# Side-chain swaps in a nanobody against a plant glutaredoxin domain

The starting design was a nanobody that sat with all three CDR loops against a mostly helical face of a glutaredoxin domain-containing protein from a flowering plant. All structures and effects described here are computed predictions, untested at the bench.

Target: MAVQGGGGASDVLAAAYERVKWLAGSNAVVIFSMTGCCMCHVVKSLLFGLGVGPTIVELDQCEFGPEMRSVLHRLAGGRHHQAVPVVFVGGKFLGGIESVMACHINGTLIPLLKEAGALWL

Starting nanobody: EVQLVESGGGLVQPGRSLTLSCAASGFTNRIFSMTWYRQAPGKQRELVAFIADDLISYADSVKGRFTISRDNAKNSIYLQMNSLRPEDTALYYCAADEDDEGGSFSGLQYWGQGTQVTVSS

Numbering runs sequentially along each chain and follows no antibody scheme. Target Tyr17 lay at the centre of the site, surrounded by binder Phe32, Ser33, Phe50, Asp97 and Phe105. On one side, binder Leu55 rested between target Leu13 and the helix carrying Val71, Arg74 and Leu75. On the other, CDR3 reached the target strand bearing Lys92 and Phe93. Salt bridges joined binder Asp54 to target Arg74 and binder Asp97 to target Lys21.

## S33A

The CDR1 swap S33A was predicted to improve binding. Serine had hydrogen-bonded to target Tyr17, whereas alanine simply lay against it. Binder Asp97 also bonded to that tyrosine, so the serine hydroxyl may have been dispensable, with a methyl group better suited to the aromatic surroundings. Ala33 was carried forward.

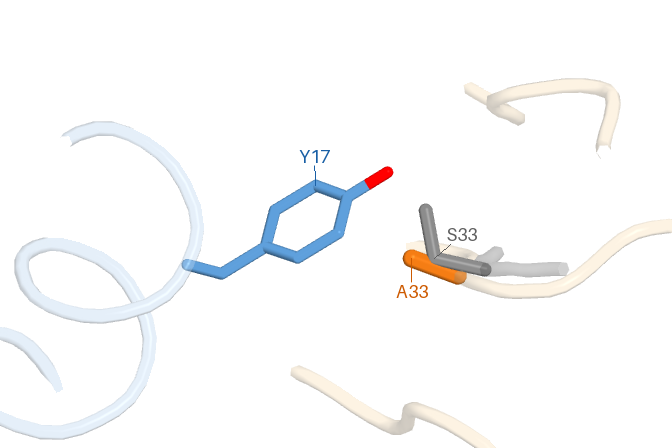
S33A beside target Tyr17, with the old side chain in gray, the new one in orange and the target in blue. The close-ups each come from a single predicted structure, whose polar contacts are dashed; the text goes by what most predictions agree on, which may be fewer bonds.

## F32I

With F32I, the nanobody was expected to be a weaker binder than the best design so far. The CDR1 phenylalanine had spanned target Tyr17, Val71, Arg74 and Leu75, but isoleucine reached only Tyr17 and Leu75, and binder Ser57 lost touch with target Leu13. The shorter, branched chain apparently could not fill the space between the helices. Phe32 stayed.

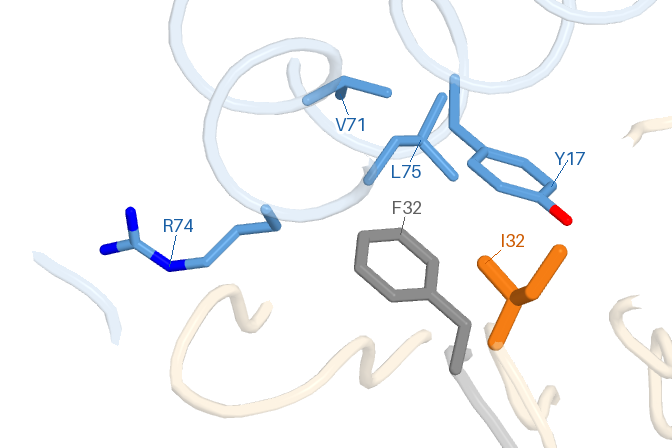
F32I among target Tyr17, Val71, Arg74 and Leu75.

## D54N

Predicted binding was essentially unchanged by D54N in CDR2. The salt bridge to target Arg74 gave way to a hydrogen bond and packing, while neighbouring binder Asp53 formed its own salt bridge to the arginine. That handover probably compensated for the lost charge. The swap was not kept.

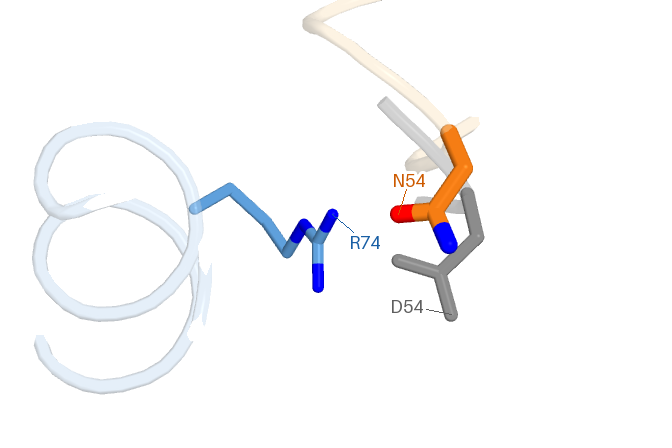
D54N next to target Arg74.

## I56T

I56T, also in CDR2, was predicted to stabilize the complex. Both isoleucine and threonine only grazed target Leu13, so the contacts do not explain the gain. Thr56 joined Ala33 in the best design so far.

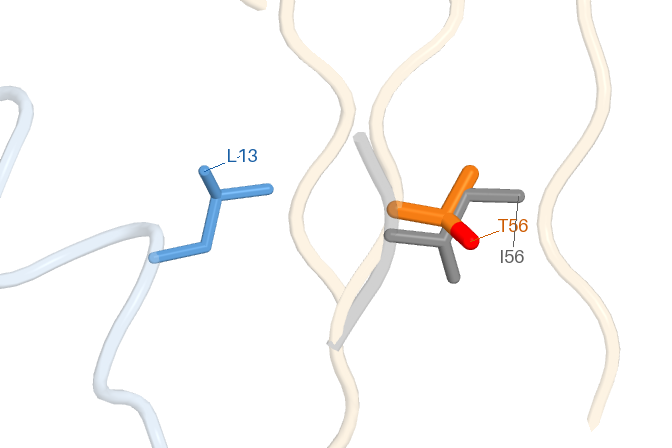
I56T near target Leu13.

## F32Y

The F32Y mutant was expected to be a much weaker binder and was dropped. Phenylalanine had nestled among target Tyr17, Val71, Arg74 and Leu75, but with tyrosine the nanobody could not be placed reliably. The added hydroxyl plausibly found neither room nor a partner in this largely nonpolar pocket.

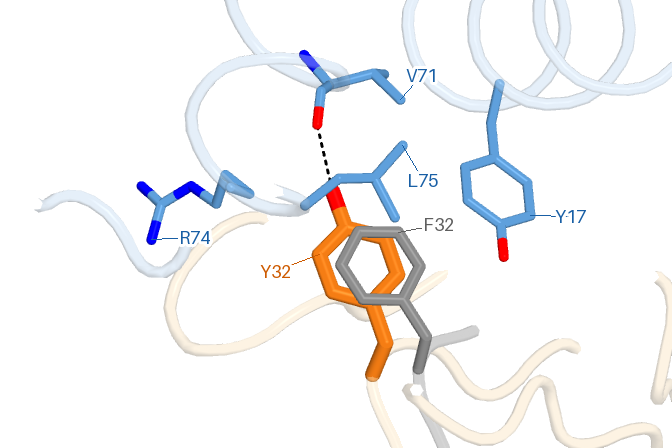
F32Y with target Tyr17, Val71, Arg74 and Leu75.

## L55Q

L55Q was predicted to impair binding severely. The CDR2 leucine had wedged against target Leu13, Ser70, Val71 and Arg74, and the mutant had no dependable binding geometry. Burying a polar amide beside the target's leucine and valine was probably costly, and Leu55 remained.

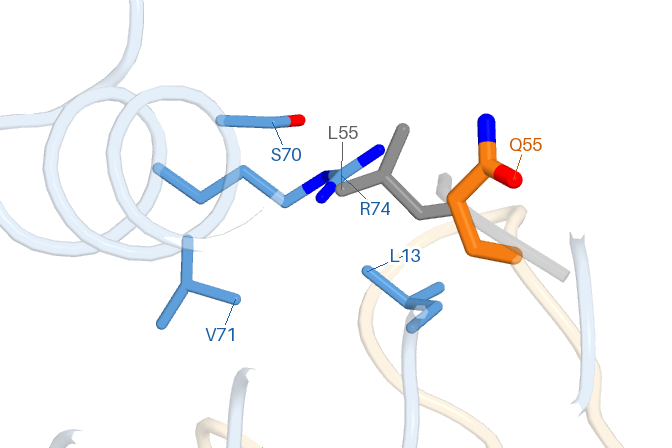
L55Q amid target Leu13, Ser70, Val71 and Arg74.

## S57Y

Enlarging a CDR2 side chain with S57Y was predicted to destabilize the complex greatly. Serine had sat against target Leu13, and a tyrosine ring may have been too bulky so near that helix, although the mutant's placement was too uncertain to confirm a clash. Serine was retained.

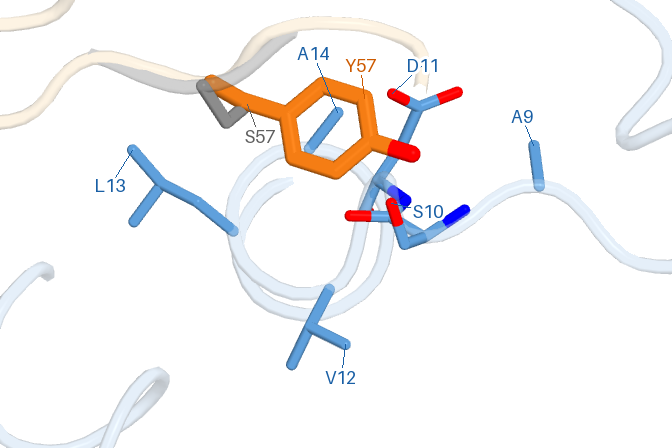
S57Y laid onto the earlier design's pose, beside target residues Ala9 through Ala14.

## F50N

A far weaker binder was expected from F50N, which was discarded. The CDR2 ring had covered target Leu13, Ala14 and Tyr17 along one helix face. No trustworthy complex emerged with asparagine, which is presumably too small and polar to cover that surface.

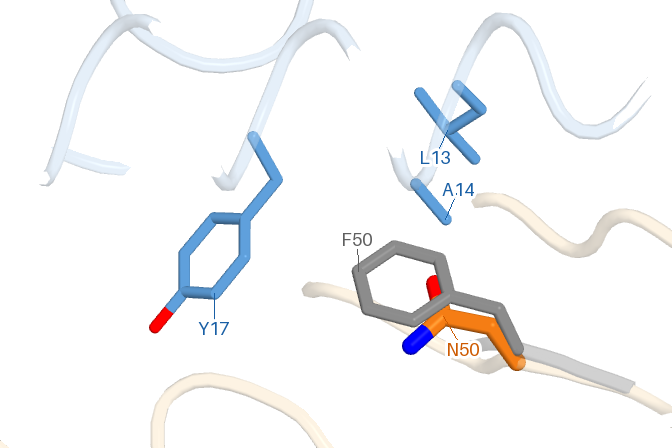
F50N superimposed on the earlier design's pose, with target Leu13, Ala14 and Tyr17.

## L55D

The swap L55D was predicted to impair binding sharply, and it left the nanobody's position unresolved. Target Arg74 might seem a natural partner for aspartate, but leucine had also touched target Leu13, Ser70 and Val71. Together with the glutamine mutant, this suggested that nonpolar packing mattered most here. Leucine again stayed.

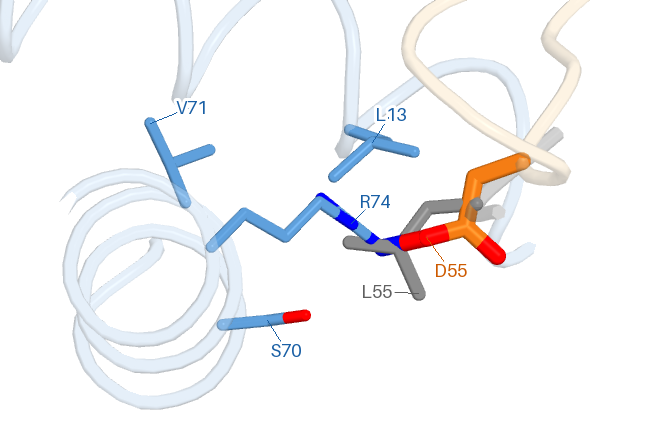
L55D with target Leu13, Ser70, Val71 and Arg74.

## F32H

F32H was predicted to destabilize the complex heavily and was set aside. The mutant gave no reliable arrangement from which to read contacts. Histidine keeps a flat ring but is smaller and more polar, so, taken with isoleucine and tyrosine, it implied that the space between target Tyr17 and Leu75 favored both the shape and the hydrophobicity of phenylalanine.

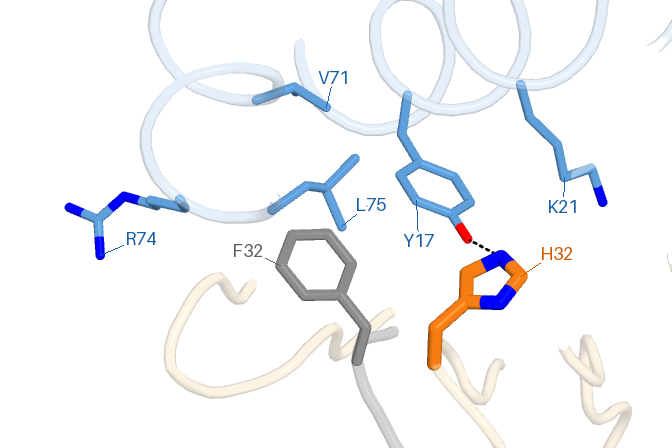
F32H among target Tyr17, Lys21, Val71, Arg74 and Leu75.

## D99L

The CDR3 mutant D99L was expected to be a stronger binder. Aspartate had made no lasting contact, whereas leucine settled against target Leu75, probably extending the hydrophobic patch. Elsewhere, binder Arg30 and Ser104 gained hydrogen bonds to the backbones of target Leu75 and Phe93, respectively, and binder Phe105 lost its backbone bond to target Gly91. These shifts may also have contributed. Leu99 was added to the best design so far.

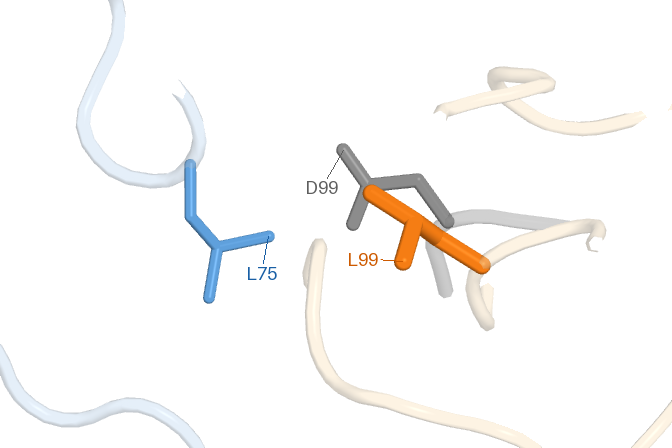
D99L beside target Leu75.

## A33H

A33H was predicted to impair binding by a wide margin. Histidine still touched target Tyr17, as alanine had, so the contacts alone do not account for the loss. Since alanine also outdid serine, a small nonpolar side chain seemed the best fit, and Ala33 remained.

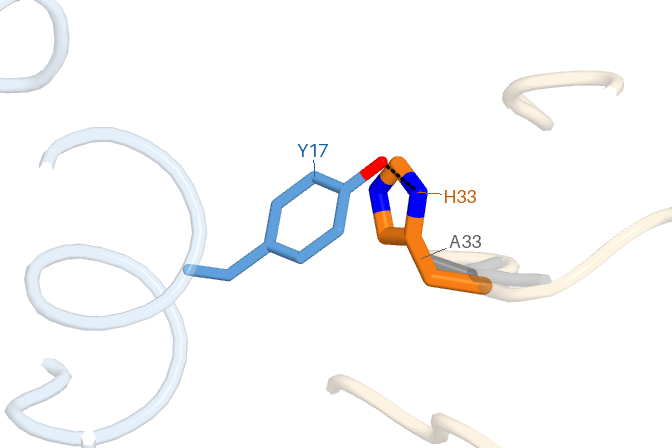
A33H against target Tyr17.

## Y58F

Y58F in CDR2 left the predicted stability of the complex about where it was. Tyrosine had only brushed target Ser10, and the mutant made a backbone hydrogen bond to it that brought no evident advantage. The tyrosine hydroxyl appeared unimportant, and the swap was not adopted.

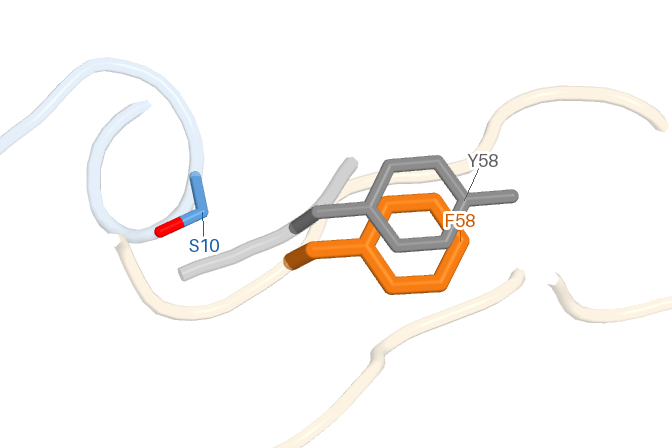
Y58F near target Ser10.

## G103I

The CDR3 swap G103I was predicted to destabilize the complex. Glycine had scarcely reached target Leu75 and Phe93, while isoleucine packed against both and formed a backbone-to-backbone hydrogen bond with Phe93. However, binder Ser104 lost its own bond to that backbone. This loss, or strain from replacing a flexible glycine, may have outweighed the added packing. Gly103 stayed.

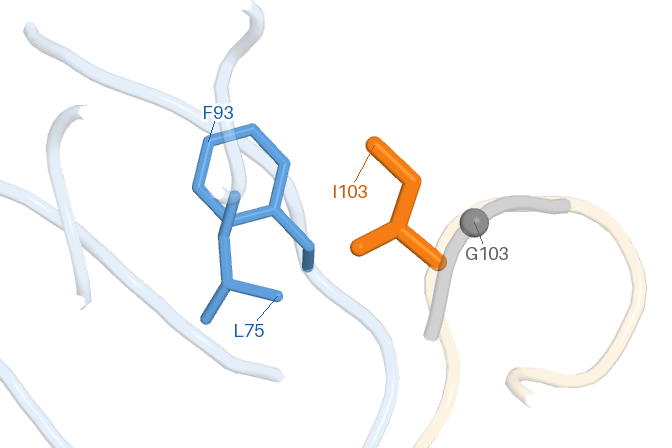
G103I with target Leu75 and Phe93.

## A59L

The A59L mutant was expected to bind about as well as the best design so far. Either side chain at this CDR2 position made only glancing contact with target Ser10, so the extra bulk seemingly had little to rest on. Alanine was kept.

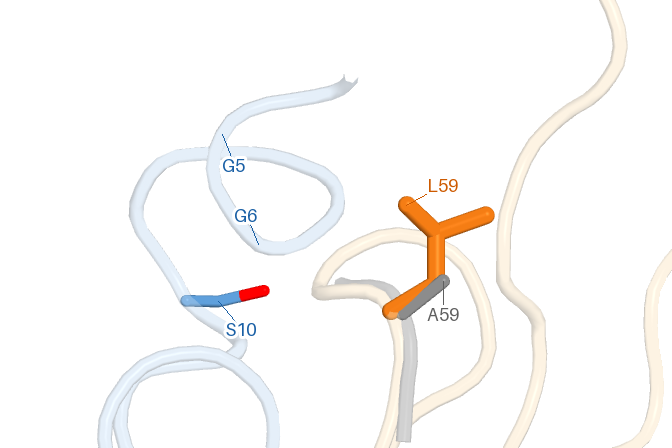
A59L near target Gly5, Gly6 and Ser10.

## S104Y

S104Y in CDR3 was expected to give a weaker binder. Tyrosine kept the packing against target Lys92 and added a hydrogen bond to it, but gave up serine's bond to the backbone of target Phe93. That bond also vanished with G103I, hinting that it anchored the loop. Ser104 was retained.

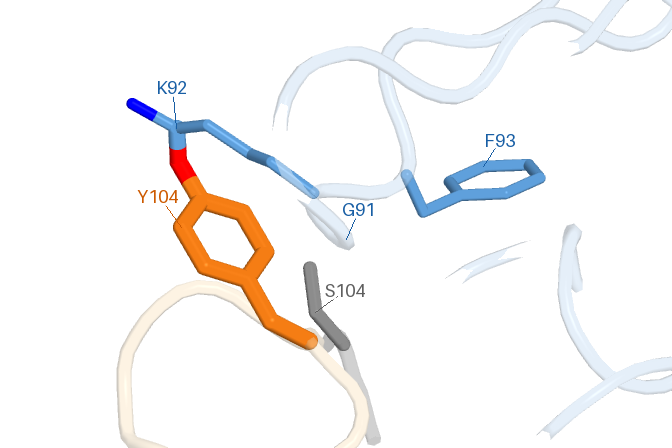
S104Y alongside target Gly91, Lys92 and Phe93.

## Q109T

No appreciable change in binding was predicted for Q109T. Neither residue at this CDR3 position made steady contact with the target, and the swap was left out.

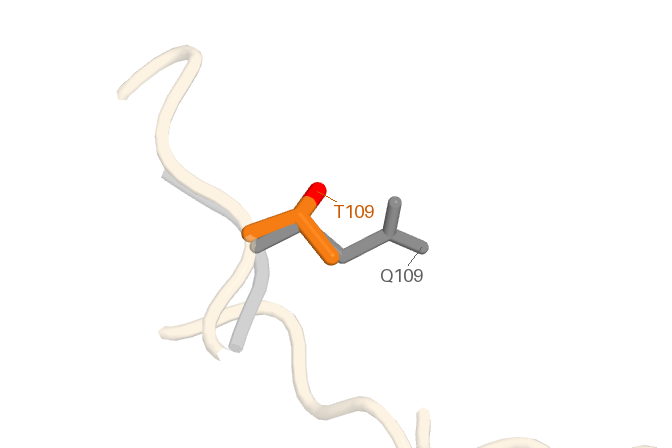
Q109T, with no target residue close enough to be drawn.

## D53E

D53E in CDR2 was predicted neither to improve nor to impair binding. Glutamate leaned on target Arg74 as aspartate had, with the same charge and no apparent use for its longer reach. Asp53 stayed.

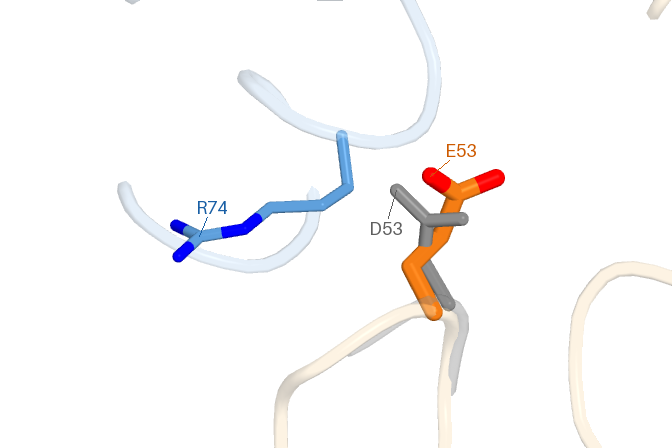
D53E next to target Arg74.

## S33A, I56T and D99L together

The best design overall carried S33A, I56T and D99L. It was expected to be a much stronger binder than the start, and its interface was modelled with confidence.

Final nanobody: EVQLVESGGGLVQPGRSLTLSCAASGFTNRIFAMTWYRQAPGKQRELVAFIADDLTSYADSVKGRFTISRDNAKNSIYLQMNSLRPEDTALYYCAADELDEGGSFSGLQYWGQGTQVTVSS

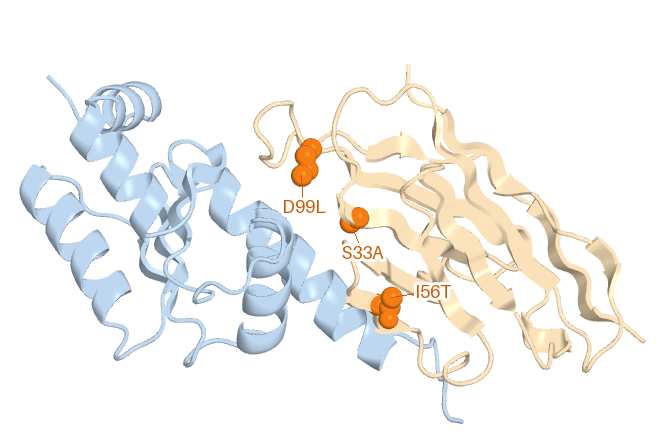
The whole final complex, with the target in pale blue, the binder in pale orange and the side chains of Ala33, Thr56 and Leu99 as orange spheres.

## What this target wants from a binder

The predictions favor nonpolar cover over target Leu13, Tyr17, Val71 and Leu75. On the binder, that means phenylalanines at 32 and 50, leucines at 55 and 99, and a small alanine at 33. Binder Phe105 also packed broadly and Asp97 engaged target Tyr17 and Lys21, though neither was varied. Threonine was preferred to isoleucine at 56 for reasons the contacts left open.

Around this core, the models favor a serine at binder position 104 that can bond to the target's Phe93 backbone, with glycine before it. The acidic pair facing target Arg74 tolerated conservative swaps, and the changes tried at peripheral binder positions 58, 59 and 109 made little difference. The predictions argue against polar side chains at 32, 50 and 55, against trading the ring at 32 for a branched chain, and against added bulk at 33, 57, 103 and 104, even where it creates new contacts.